Design review of a minibinder against a DUF4352 domain-containing protein

The target is a DUF4352 domain-containing protein from Thermodesulfobacteriota.

Target sequence: MGYIYYCVWKSWWSDRLSDNKFLNKKPDAKFLFIKISVKNEASKARVIPPFKLIDQSGAEYDIYYGGWAVSGSIGVIENLNPQVKKEGFLVFDVPPHNQYFLNVSGGYWSSEIALIRLSPKG

Starting binder sequence: NNPFRADHVDLDGYDNYSGIVELRPDGSYGDLYVYDRDRIEAPPFKAPASSLAEAERVAREWLAQ

Computed backbone of the complex, before any changes:
Amino acid sequence: MGYIYYCVWKSWWSDRLSDNKFLNKKPDAKFLFIKISVKNEASKARVIPPFKLIDQSGAEYDIYYGGWAVSGSIGVIENLNPQVKKEGFLVFDVPPHNQYFLNVSGGYWSSEIALIRLSPKG
Amino acid sequence: NNPFRADHVDLDGYDNYSGIVELRPDGSYGDLYVYDRDRIEAPPFKAPASSLAEAERVAREWLAQ
Repeated sequence: MGYIYYCVWKSWWSDRLSDNKFLNKKPDAKFLFIKISVKNEASKARVIPPFKLIDQSGAEYDIYYGGWAVSGSIGVIENLNPQVKKEGFLVFDVPPHNQYFLNVSGGYWSSEIALIRLSPKG
Repeated sequence: NNPFRADHVDLDGYDNYSGIVELRPDGSYGDLYVYDRDRIEAPPFKAPASSLAEAERVAREWLAQ
């Protein structure tokens, strides 16, 4: 029985949203980029829950709202059809000195919810 | 009840693979899982690991075979 699968490829810090200086917004803290894949192996379309970061204190952070300007950004996935894989970047604006877990849900990596601690470069 | 927790294992140099290693509630490490980018739904390579450094070493050894 197939479900939603998530795979984290890499993560890194940046002071810049993009290489395009006219679209290059400044973060309030620092941009954390995460490259991931999401694949729907279920037999019907699924809504992918919004991605969140959780730090060591339990604080939750939503995706950076300006990330839509980044080429390859995955934004909100409201409908992922069976057998479709999406791959791209998530962008968060978060303090750089915390530990962060990416919250992924609806997958069966051994539970319905998984928390993946990141080791961002930079 | 408790969500699955893991550390990401960054396997730079192996562009089609990524890993995670289970992080148990008591802070100890469990199994390493290595996934193929083109088949993330397929059963992963699985091996025990006692640390993040060991997980990375074991993953890279398997990939080099």

All structures and outcomes here are predictions from a structural model, and none has been checked by measurement.

In the first round, variant I40L is predicted to lower affinity. The binder's I40, in a loop, lies against target Y5, C7, W9, S37 and K39, whereas leucine reaches only Y5 and C7. Binder E41 also stops resting against target K39. The two side chains are equally large and nonpolar, so this patch probably prefers isoleucine's shape, which branches closer to the backbone.

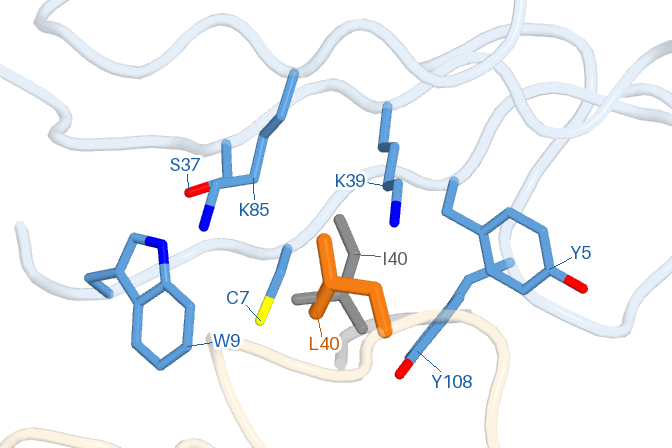
I40L beside target Y5, C7, W9, S37 and K39, with the old side chain gray, the new one orange and target residues blue. Each close-up shows one of several predicted models, with close polar atoms joined by dashes; the text goes by what most predictions agree on, which may be fewer bonds.

Round 2 tries F4M+A6L+D7E+S18G, and the computed effect on binding is strongly unfavorable. In the starting design, F4 and A6 pair the binder's first strand with target I113, L115 and R117 through backbone hydrogen bonds. Binder D7 forms a salt bridge with R117, and binder S18 hydrogen-bonds to the backbone of target V8. The variant cannot be placed reliably on the target, and no single replacement can be blamed.

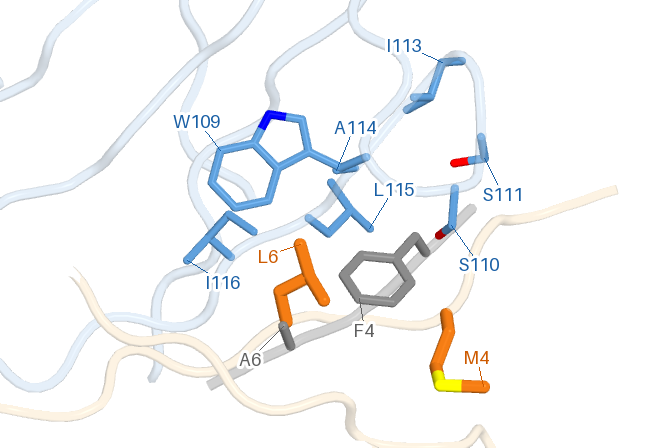
F4M and A6L laid onto the earlier design's pose, near target I113, A114, L115 and I116.

With F4L+D10F+Y35W+I40L installed in round 3, the binder is expected to prove far inferior. Beforehand, its F4 meets target A114, D10 grazes target W9 and K121, and Y35 covers target C7. Afterward, the model settles on no convincing arrangement. I40L is a known liability, but the larger loss suggests that the other replacements add to it.

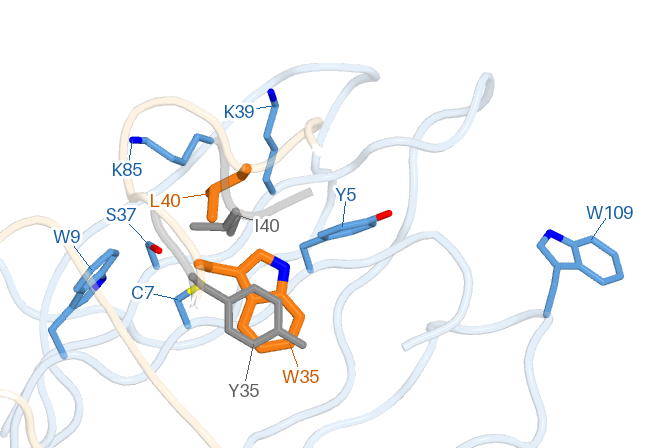
I40L and Y35W near target Y5, C7, W9 and W109.

Versus the working design, round 4's R5M+Y35I+E54D+V58I is predicted to bind better, and all four replacements are carried forward. In the binder's first strand, M5 keeps arginine's contact with target L115 and adds F101, plausibly because an uncharged, flexible chain suits these nonpolar residues. In the third strand, I35 meets target C7 as tyrosine does, while binder I40 gains target V38. D54 and I58 sit in the binder's helix without steady target contact. The credit belongs to the set as a whole.

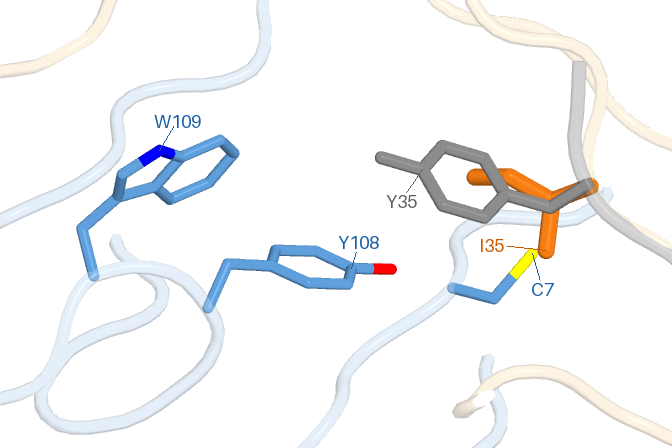
Y35I with target C7, Y108 and W109.

In round 5, variant P44V is modelled as affinity-enhancing and joins the working design. Neither residue at this position in the binder's fourth strand makes steady contact with the target. Elsewhere, binder Y29 gains a hydrogen bond to target R117, and binder I40 trades target V38 for W9. Valine favors strands and has the backbone NH that proline lacks, so the benefit may come through the binder's own sheet.

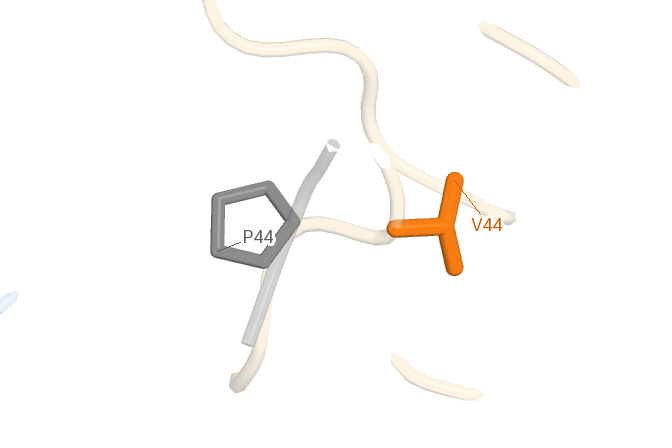
P44V, with no target residue close enough to be drawn.

Round 6 tests H8Q, with a computed effect that is unfavorable for binding. The binder's H8, in the first strand, lies against target V8 and W9 and hydrogen-bonds to the backbone of both. Glutamine keeps V8 and the backbone pairing with target R117 but lets go of W9. The links from binder D12 to target K121 and from binder Y29 to R117 also disappear. Histidine's rigid ring likely combines packing and hydrogen bonding in a way that a flexible amide cannot.

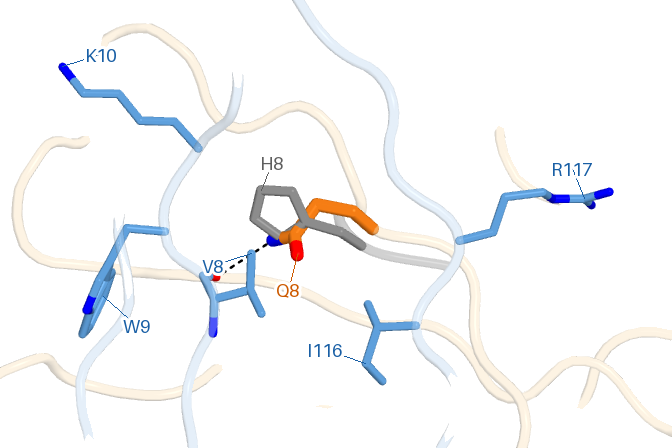
H8Q among target V8, W9, K10, I116 and R117.

With I20F+R37K+I40E+E41D installed in round 7, the model expects an inferior binder. In the second strand, F20 loses isoleucine's contacts with target Y108 and W109. Binder K37 preserves arginine's interactions, including the salt bridge to target E87. Binder E40 only brushes target K39, and the shorter D41 loses its salt bridge to that lysine along with its other contacts. A charge on the largely nonpolar patch under position 40 is a plausible cost, though it is not isolated.

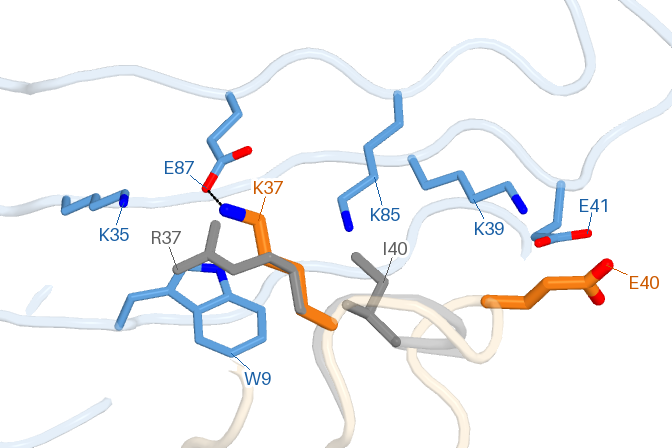
I40E and R37K near target W9, K35, K39 and E87, with the old binder laid onto the new pose.

Versus the working design, I35V in round 8 is predicted to bind about equally well, and I35 stays. The binder's isoleucine now touches target C7, Y108 and W109, and valine keeps all but Y108. The salt bridge from binder D12 to target K121 also lapses. A smaller branched side chain seems sufficient here.

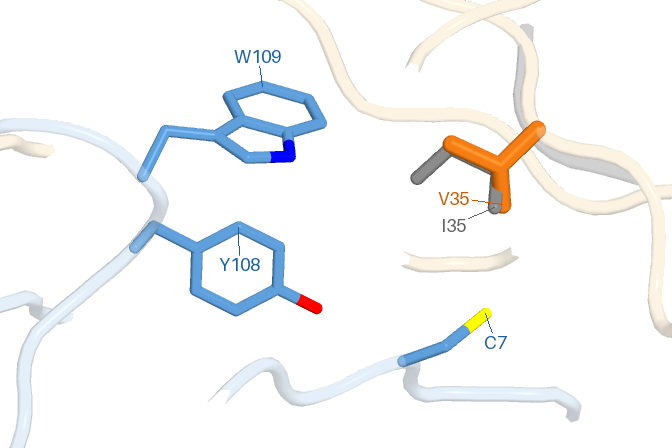
I35V beside target C7, Y108 and W109.

In round 9, variant Y17F is predicted to preserve affinity and is not adopted. Both rings, in the binder's second strand, only skim target W9, so the tyrosine hydroxyl appears dispensable.

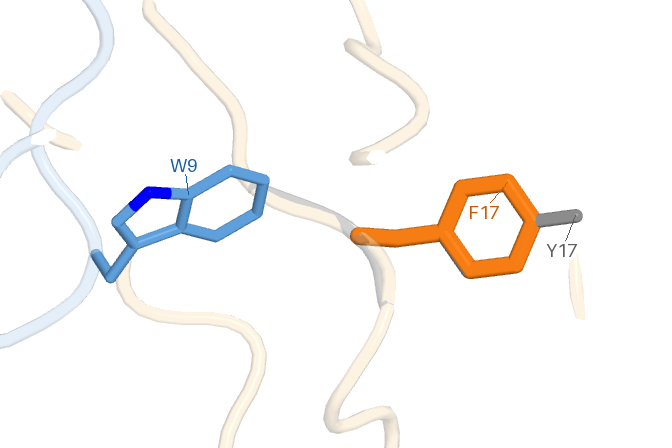
Y17F beside target W9.

Round 10 combines D7E+I20W+R37P+E41D, and the modelled effect on binding is strongly unfavorable. Binder E7 keeps the salt bridge to target R117 and adds a hydrogen bond to S119, but binder W20 holds only target Y108. Binder P37 retains target W9 while losing the E87 salt bridge and the backbone hydrogen bond to K85. Binder D41 loses the bridge to target K39 yet stays near the target's own negatively charged E41. The loop's lost polar interactions may well outweigh the gains.

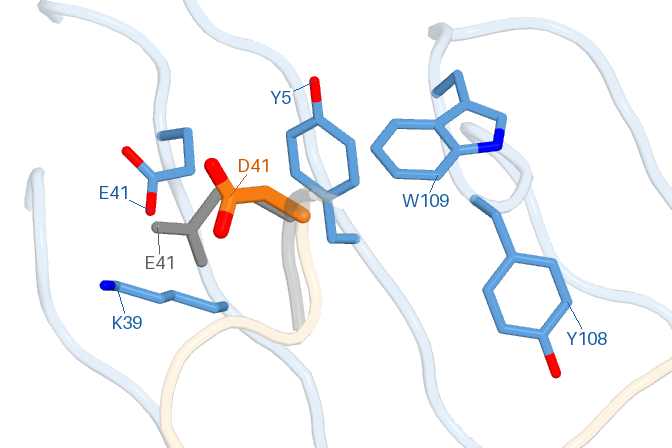
E41D near target Y5, K39 and E41.

With F4M+S18A+R37L+E41Q installed in round 11, the binder is expected to prove much weaker. Its M4 pairs with target E112, A114 and L115, where F4 pairs with I113 and L115, suggesting a shifted strand. Binder A18 lacks the hydroxyl that bonds to the backbone of target V8. The uncharged L37 and Q41 give up the salt bridges to target E87 and K39. They also remove repulsion from target K35 and E41, but that apparently does not compensate for the combined losses.

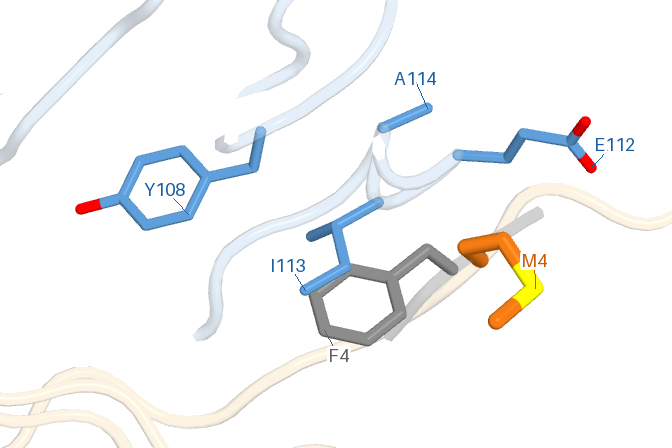
F4M near target Y108, E112, I113 and A114.

Versus the working design, round 12's I20V is computed to bind about as well, and I20 stays. Valine has no steady hold on target Y108 or W109, so these contacts of the binder's isoleucine seem to contribute little.

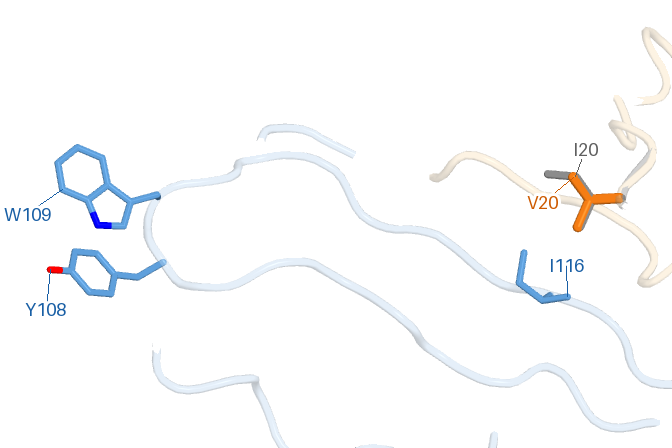
I20V with target Y108, W109 and I116.

In round 13, variant D12E is modelled as affinity-preserving and is not carried forward. The aspartate, in a binder loop, forms a salt bridge with target K121, which glutamate merely grazes. As in round 8, that bridge looks optional.

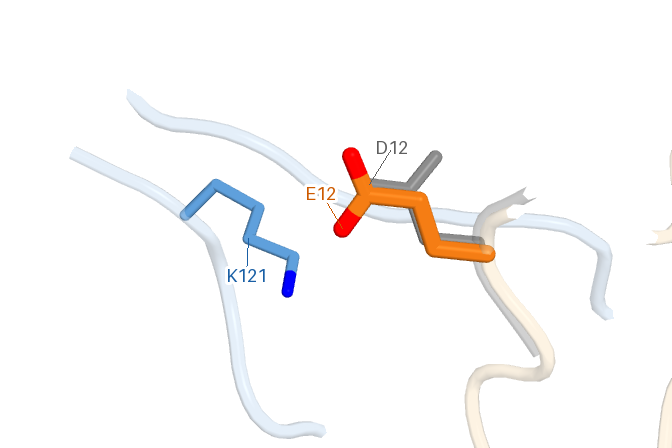
D12E beside target K121.

Round 14 brings F4W+D12L+I35Y+A42W, with a predicted effect that is unfavorable for binding. Binder W4 keeps the strand pairing and target A114 but loses Y108, and binder L12 drops the K121 bridge. Binder Y35 only brushes target C7 and W9, giving up isoleucine's fit against C7, Y108 and W109. Position 42 makes no steady contact either way. The bulkier ring at 35 may fit poorly, though it cannot be judged apart from the rest.

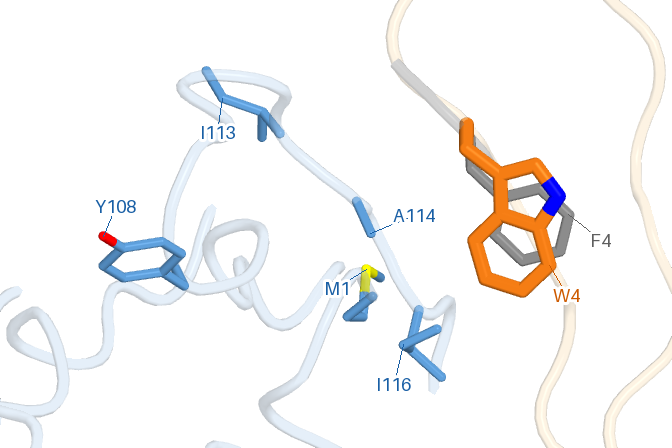
F4W near target Y108, I113, A114 and I116.

With M5V+D7F+I35Y+R37P installed in round 15, the model anticipates a far inferior binder. The replaced residues supply nonpolar contacts to target F101, L115, C7, Y108 and W109, as well as the salt bridges to target R117 and E87. The variant has no trustworthy bound position, so its contacts cannot show which loss matters most.

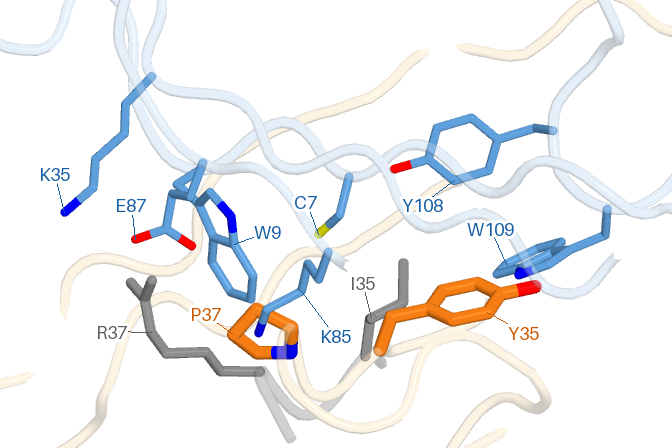
R37P and I35Y laid onto the earlier design's pose, near target C7, W9, E87 and W109.

Versus the working design, D7E+N16W+A42I+P43T in round 16 is predicted to bind worse. Binder E7 keeps the bridge to target R117, W16 skims target W9 just as asparagine does, and I42 makes no steady contact. The clearest loss is in a binder loop, where P43 rests on target W109 and threonine hardly reaches it. Proline sits well against aromatic rings, but with binder L23 and I40 gaining contacts, the explanation remains incomplete.

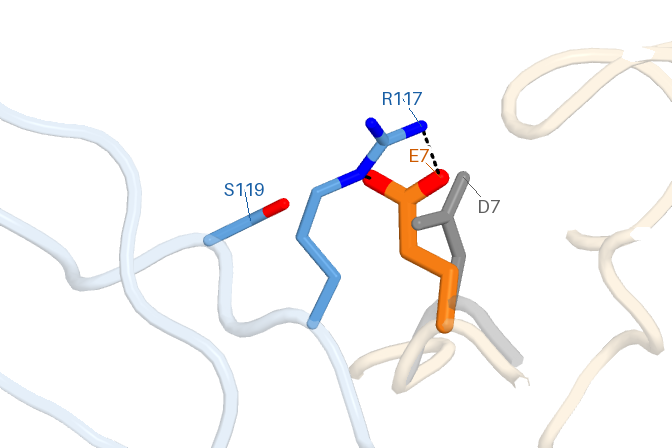
D7E with target R117 and S119.

In round 17, variant Y17M is computed to lower affinity. Methionine grazes target W9 much as tyrosine does, but binder I40 loses its contact with that tryptophan. Since phenylalanine is tolerated, an aromatic ring at binder position 17 may help hold neighboring residues in place.

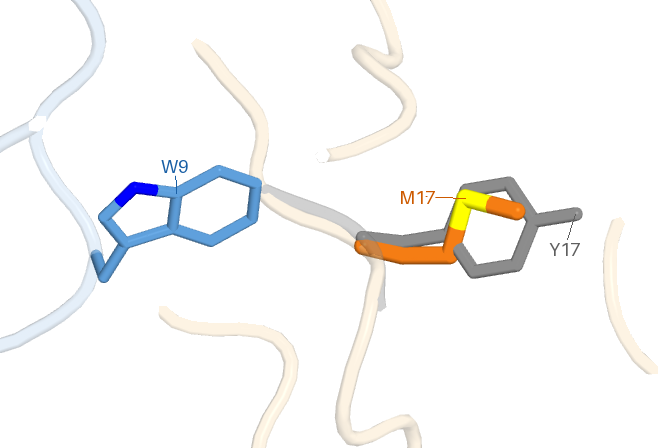
Y17M beside target W9.

Round 18 tests F4M alone, and the predicted effect on binding is neutral, so F4 stays. Methionine keeps the backbone pairing with target L115 but loses that with I113, along with the contacts to Y108 and A114. Binder I20 picks up target I116, and the K121 bridge lapses. F4M by itself therefore does not account for rounds 2 and 11.

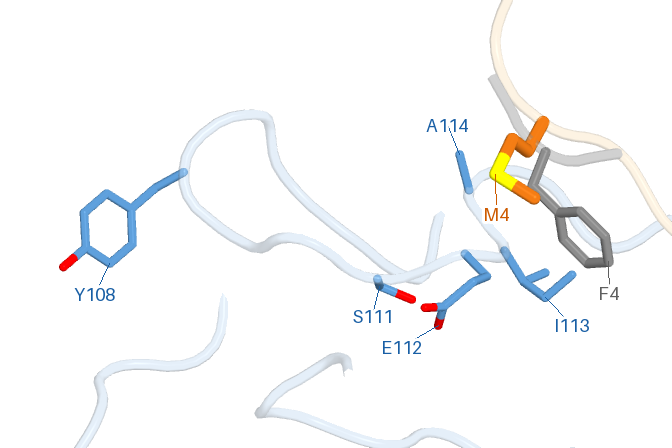
F4M with target Y108, S111, E112, I113 and A114.

With P3E+H8Q+N16S+I35L installed in round 19, the binder is expected to prove inferior. Its E3 only brushes target I113 and L115, a nonpolar surface that proline lies against. Binder Q8 again releases target W9, S16 remains marginal, and L35 keeps only target C7. Binder N2 gains a backbone bond to target I113, while the K121 bridge is lost. H8Q is unfavorable alone, so the other replacements' share is uncertain.

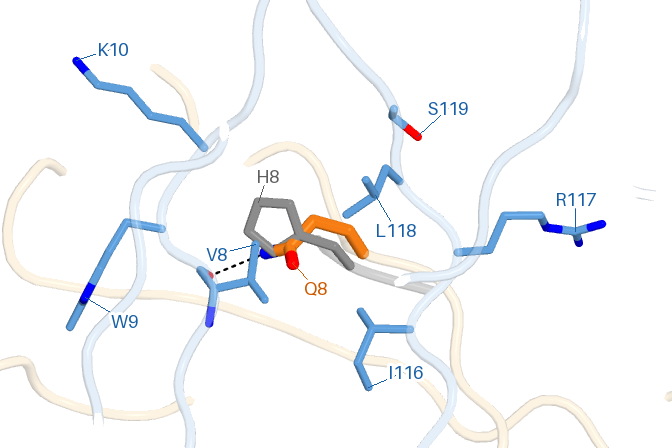
H8Q near target V8, W9, K10 and R117.

The best design overall is the working design from round 5, carrying R5M+Y35I+P44V+E54D+V58I. It is predicted to bind far better than the starting binder, with a confidently modelled interface.

Final binder sequence: NNPFMADHVDLDGYDNYSGIVELRPDGSYGDLYVIDRDRIEAPVFKAPASSLADAERIAREWLAQ

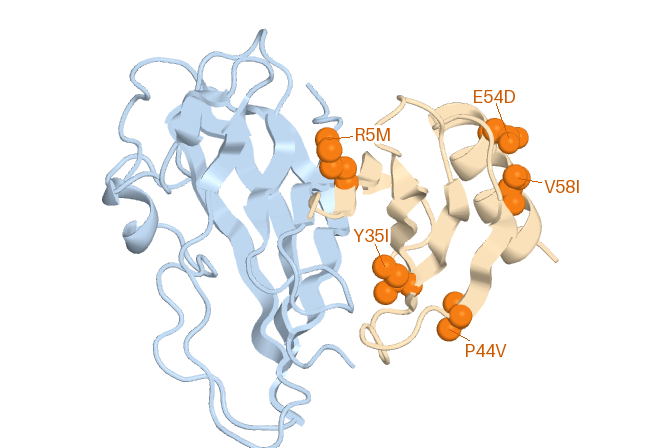
The final complex, with the target pale blue, the binder pale orange and side chains that differ from the start as orange spheres.

For this target, the predictions favor a binder strand that pairs through positions 4, 6 and 8 with target I113, L115 and R117, alongside close packing around target C7 and W9. Single replacements give the firmest guidance. The binder does best with histidine at 8, isoleucine at 40, an aromatic ring at 17 and valine at 44, which points to the value of supporting residues as well as direct contacts. Q8, L40, M17 and a return to P44 are best avoided. Isoleucine or valine serves at 20 and 35, phenylalanine or methionine at 4, and the bridge to target K121 appears expendable.

Combined replacements give more tentative guidance. The predictions favor nonpolar M5 against target F101 and L115, binder prolines at 3 and 43, and the hydroxyl of binder S18 near the backbone of target V8. They also favor keeping binder D7, R37 and E41 opposite target R117, E87 and K39. Large aromatics at binder positions 20 and 35, proline at 37, a charge at 40 and a shorter or uncharged side chain at 41 all accompany weaker predicted binding, although none is tested alone.